Mutating a minibinder against Thermofilum MoaE

The starting design was a 70-residue minibinder that laid one helix and several strands against MoaE, a molybdenum cofactor biosynthesis protein from Thermofilum. Every structure here was predicted, and each effect came from comparing computed interfaces, with nothing measured.

Target sequence: MAQKGFIRVGFVEKIEPAQLLGDFLGSLGREAGAVTIFTGRIKGNMEGKKVNSLVYEAAEPYSTQSLEKIAREELEKNGLLGIMIYHKKGEAFPGEPVLFIAVASVSRKEAVNGLYTVLERVKHEAYVWKLEKREDGDYWIIGDSKRVPRKER

Starting binder: MKSKASEKAIEFLEDLKEAFGGNSKVIEESEKDGIKTIVYQFKDDDFSFRVTYFTDLSKDDDTAMNLKVQ

On the binder's helix, F12 sat against target W129 and W140, and K8 paired with target E57. Binder E11, E14, D15 and E18 faced the target's basic loop of R150, K151 and R153. From the binder's strands, F47, F49 and L67 gathered around target I142, M65 met target W129, and F54 lay against target Y62 and Y127.

All mutations below were in the binder. Each round began from the reference, meaning the best design up to that point, and only improvements were carried forward.

1. A9L, E11R and M65L together versus the reference: the variant was predicted to bind more weakly. It could not be placed reliably on the target, so its contacts were unknown. E11R put a positive charge where glutamate had paired with target R150, which made repulsion plausible, but the three mutations could not be separated.

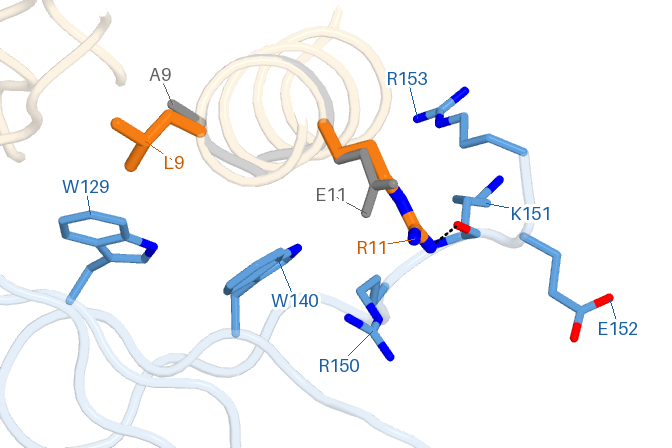
E11R and A9L, with old side chains in gray, new ones in orange, and target W129, W140 and R150 to R153 in blue. Here and below, any dashes link polar atoms that lie close in one sampled model; some don't hold up in repeat predictions, and the text doesn't count them.

2. Relative to the reference, K68S made the predicted interaction weaker. The lysine had only grazed target H124, and serine found no lasting contact. The longer side chain may have offered useful reach, though so faint a contact explained little.

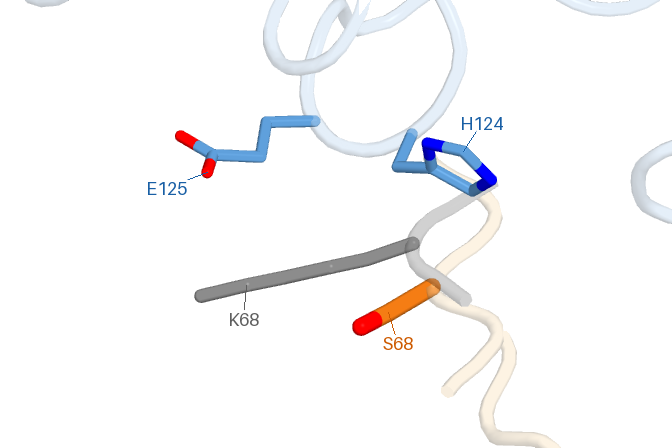
K68S beside target H124 and E125.

3. The A64G variant, modelled with the target, seemed no different as a binder. Alanine had rested against target Y62, whereas glycine just brushed target A59. The methyl group was apparently dispensable in this background.

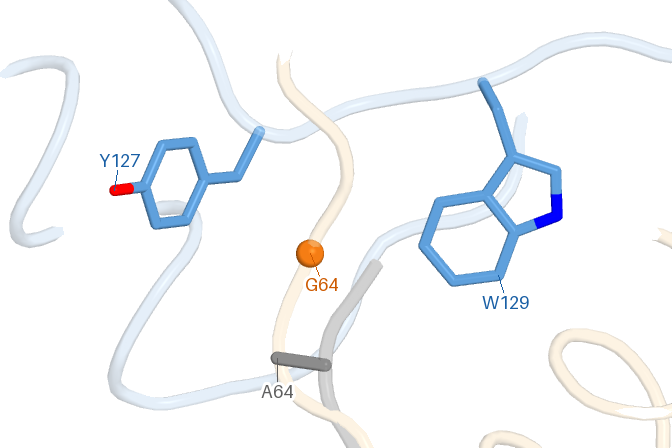
A64G near target Y127 and W129, with the old binder overlaid on the new pose.

4. With E11I, the target was expected to be held equally tightly. Isoleucine gave up the salt bridge to target R150 but still lay against target R153. Either that charge pair contributed little, or nonpolar contact with the arginine made up for it.

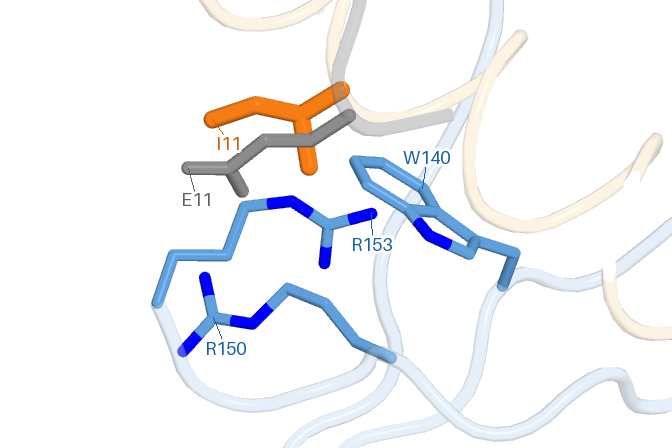
E11I with target W140, R150 and R153.

5. F47I against the reference came out as a predicted tie. Both side chains contacted target I142 and K146, suggesting that an aliphatic group could cover this patch about as well as a ring.

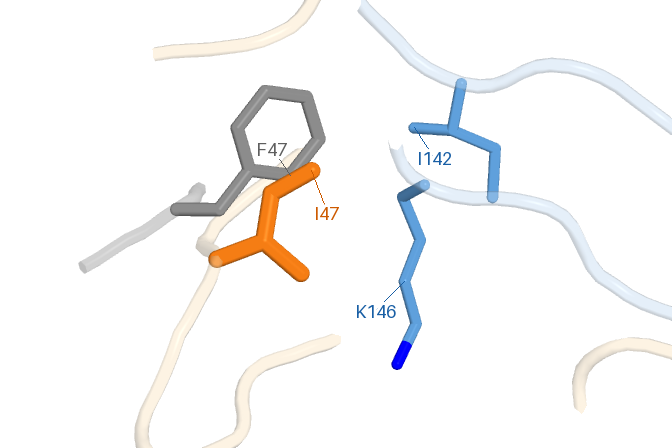
F47I beside target I142 and K146.

6. E11D left the computed interaction neither stronger nor weaker. The shorter acid formed its salt bridge with target R153 instead of R150, stayed packed against R153 and added a backbone hydrogen bond to it. This looked like an even trade within the basic loop.

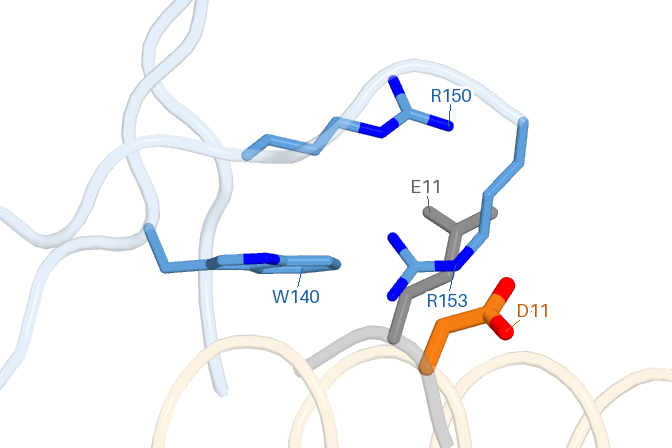
E11D with target W140, R150 and R153.

7. Modelled in the complex, E11Q appeared to be a weaker binder. Glutamine lost the salt bridge, although it touched target W140, R150 and R153 and hydrogen bonded to the backbone of target K151. Lost charge alone could not be the reason, since isoleucine had been tolerated, and the contacts left this result unexplained.

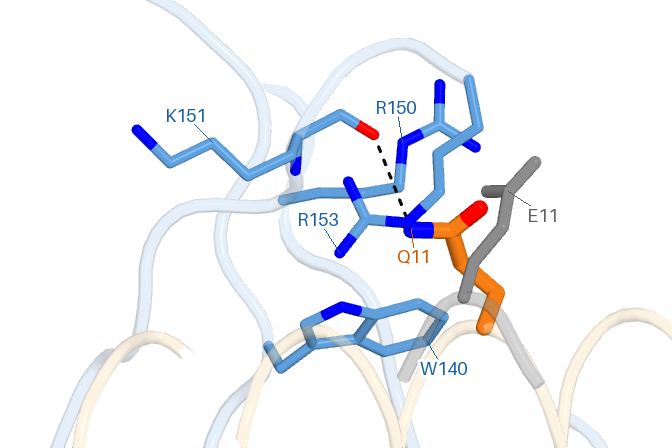
E11Q among target W140, R150, K151 and R153.

8. With F12I in place, the predicted hold on the target was weaker. Isoleucine still met target W129 and W140, and binder V51 gained contact with W129. Since neither partner was lost, shape may have mattered: a side chain branched close to the backbone might fit the two tryptophans less well than phenylalanine did.

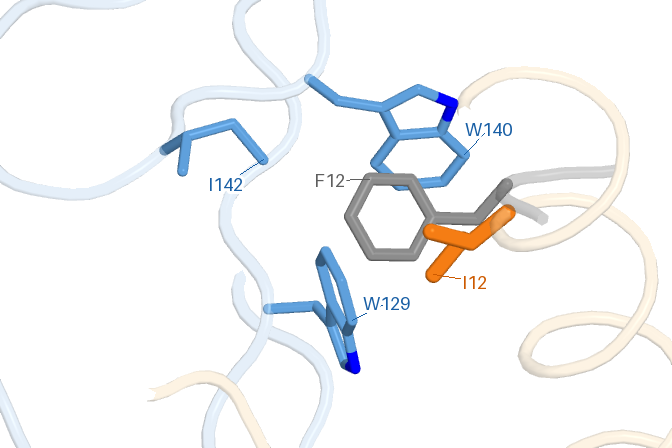
F12I with target W129, W140 and I142.

9. K8S versus the reference: the variant was predicted to bind more tightly, and it became the new reference. Lysine had formed a salt bridge with target E57. Serine instead nestled against both E57 and target W129 and hydrogen bonded to the tryptophan. A short polar group at that ring was probably worth more than a flexible charge pair.

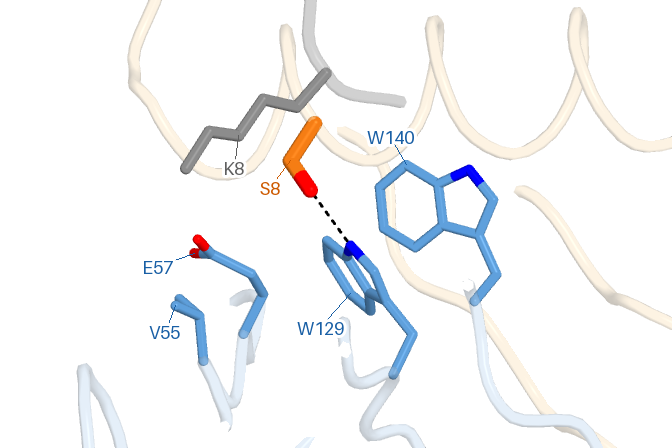
K8S with target V55, E57, W129 and W140.

10. Relative to the reference, now carrying S8, M65L made no difference to predicted binding and was set aside. Leucine leaned on target W129 as methionine had, consistent with a swap between hydrophobic side chains of similar size.

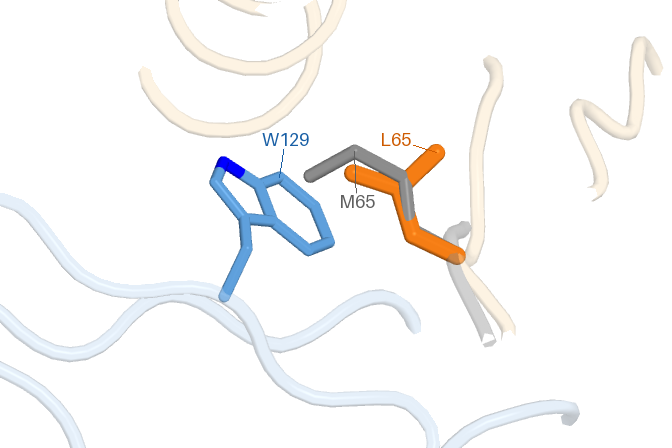
M65L beside target W129.

11. The F54L variant was modelled as a stronger binder and was kept. Phenylalanine had spanned target Y62 and Y127, while leucine here contacted only Y127. Along the binder's helix, A5 gained target A59, A19 gained target V148, and L16 moved from V148 to target I142. The smaller side chain may have let the whole binder settle differently.

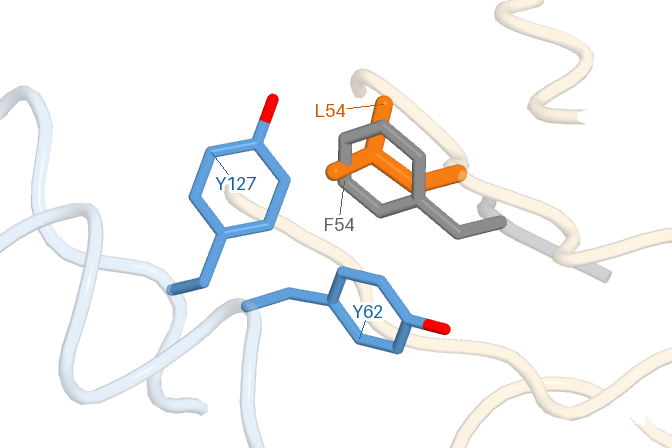
F54L with target Y62 and Y127.

12. With F12L, F20Y and L67I combined, the target was expected to be held more tightly, so all three were carried forward. Binder L12 retained target W129 and W140, and I67 retained target I142. Y20 only skimmed target K146 and V148, where F20 had pressed on K146. Elsewhere, binder K4 paired with target E57, binder D62 reached target Y62, and L16 replaced A19 against V148. No single mutation could be credited, but position 12 evidently did not need a ring in this combination.

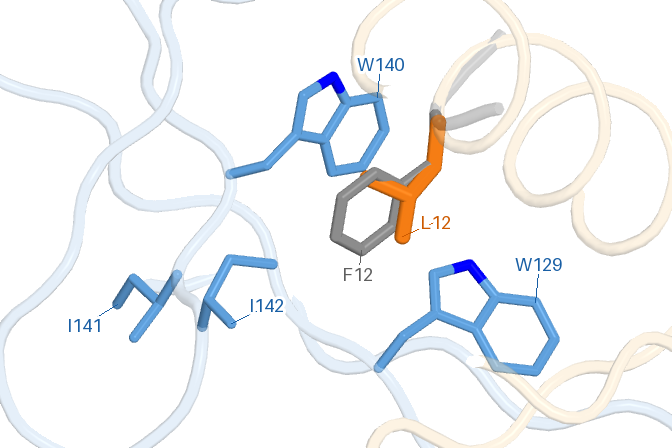
F12L with target W129, W140, I141 and I142.

13. D56M against the reference: predicted binding was far weaker. Aspartate had both touched and hydrogen bonded to target Y62. Methionine contacted target P61 and Y62, with a backbone hydrogen bond to the latter. The binder also lost the contacts of D62 with target Y62 and A64 with target W129, along with K4's salt bridge. A long nonpolar side chain probably disturbed a compact polar contact and the seating around it.

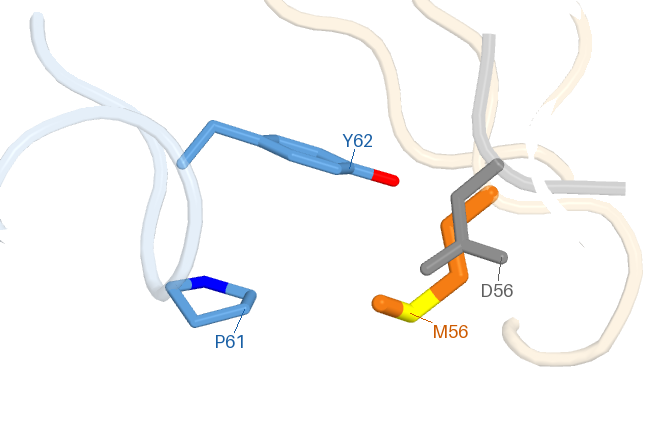
D56M beside target P61 and Y62.

14. Compared with the reference, Y20V weakened the computed interaction. Valine kept a glancing contact with target K146 but no longer reached target V148. Binder K4 and A5 also lost target E57 and A59, respectively, so the large ring may have helped position the helix despite making little contact itself.

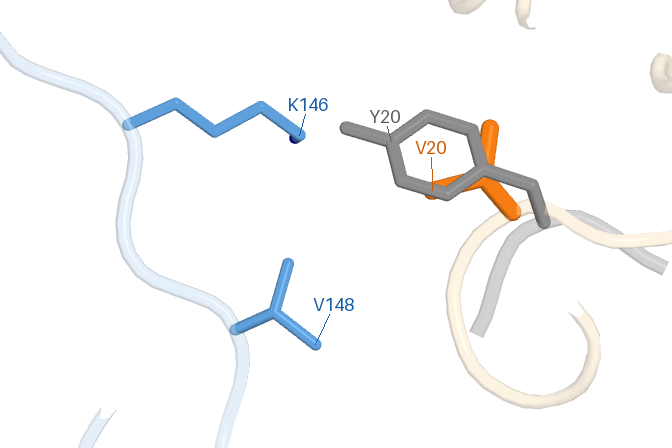
Y20V with target K146 and V148.

15. M65L, modelled again on the current reference, seemed a stronger binder and was adopted. Leucine stayed against target W129, while the backbone hydrogen bond between M65 and target V128 disappeared, as did binder K4's salt bridge. Those changes did not explain a gain. Since the same mutation had been neutral in round 10, its value apparently depended on the mutations adopted in between.

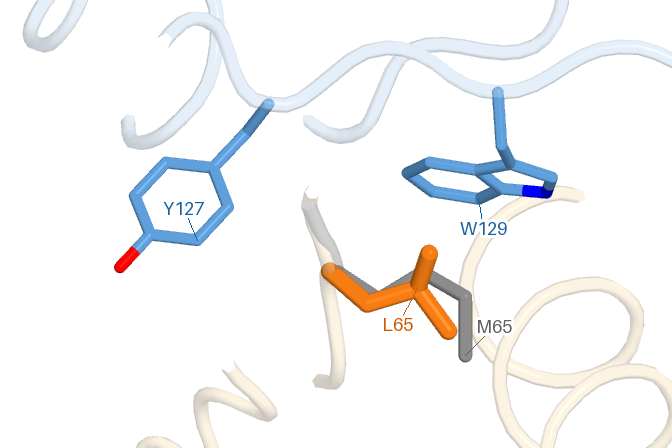
M65L with target Y127 and W129.

16. With Q70E, the expected hold on the target was unchanged. Neither side chain at the binder's C-terminus engaged the target consistently. Binder L16 lost its contact with target I142 at no evident cost.

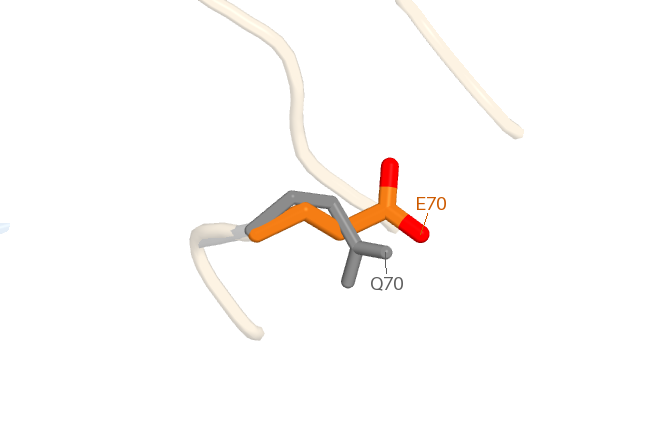
Q70E, with no target residue near enough to draw.

17. S6A, L65I and K68A together versus the reference: the variant was computed to bind more weakly. Position 6 stayed off the interface, I65 still met target W129, and A68 still met target H124. Binder N66 shifted its hydrogen bond from the backbone of target E125 to that of A126, and binder A5 gained W129. Shortening K68 had also been unfavorable in round 2, but either of the other mutations could have contributed here.

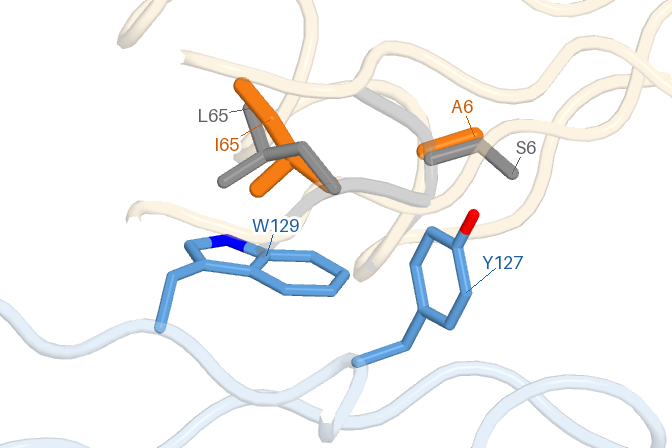
L65I and S6A with target Y127 and W129.

18. Relative to the reference, T63A neither strengthened nor weakened the predicted interaction. Threonine had lightly brushed target A59 and W129, and alanine brushed only A59, as suited a position on the fringe of the interface.

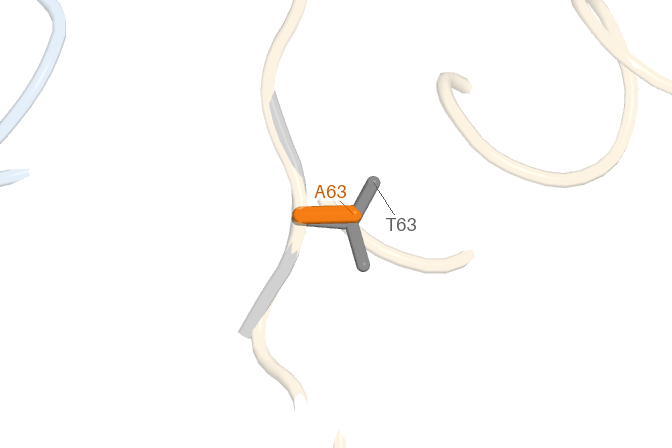
T63A, with no target residue within drawing range.

19. The variant with M1Q, F47I and T63A, modelled on the target, seemed no different as a binder. Position 1 made no persistent contact, I47 kept target K146 but lost target I142, and A63 grazed target A59. This agreed with the neutral results for F47I and T63A alone.

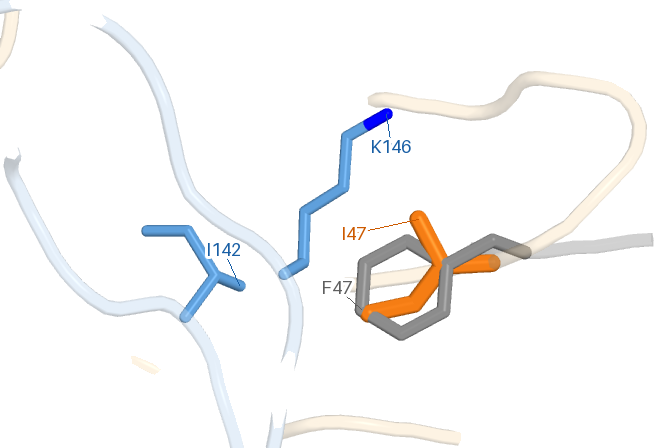
F47I near target I142 and K146.

The best design was the reference from round 15, carrying K8S, F12L, F20Y, F54L, M65L and L67I. It was predicted to bind far better than the starting design, and its interface was modelled with confidence.

Final binder: MKSKASESAIELLEDLKEAYGGNSKVIEESEKDGIKTIVYQFKDDDFSFRVTYLTDLSKDDDTALNIKVQ

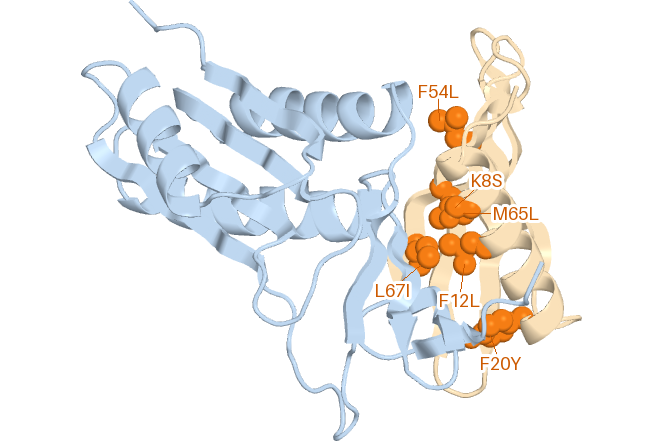
The final complex, with the target in pale blue, the binder in pale orange and the side chains changed from the start as orange spheres.

The predictions favored compact hydrophobic coverage of the target's aromatic residues, with short polar side chains close by. Target W129 was surrounded by binder A9, L12, A64 and L65 and hydrogen bonded to S8, while L54 ended up against target Y62 and Y127. Serine at 8, leucine at 54 and, in the later background, leucine at 65 each helped as single mutations. L12, Y20 and I67 were supported only as a group. Target I142 was covered by hydrophobic side chains at binder positions 16, 47, 49, 67 and 69, with either phenylalanine or isoleucine serving at 47.

Around that core, the favored design kept aspartate at 56 against target Y62 and lysine at 68 beside target H124. Binder E14, D15 and E18 faced the target's basic loop and D44 paired with target K146, although those acids were never varied. Position 11 accepted glutamate, aspartate or isoleucine.

The predictions argued most strongly against methionine at 56, and also against glutamine at 11, isoleucine at 12, valine at 20 and serine at 68. Arginine at 11 and isoleucine at 65 were suspect, but had been tried only alongside other mutations.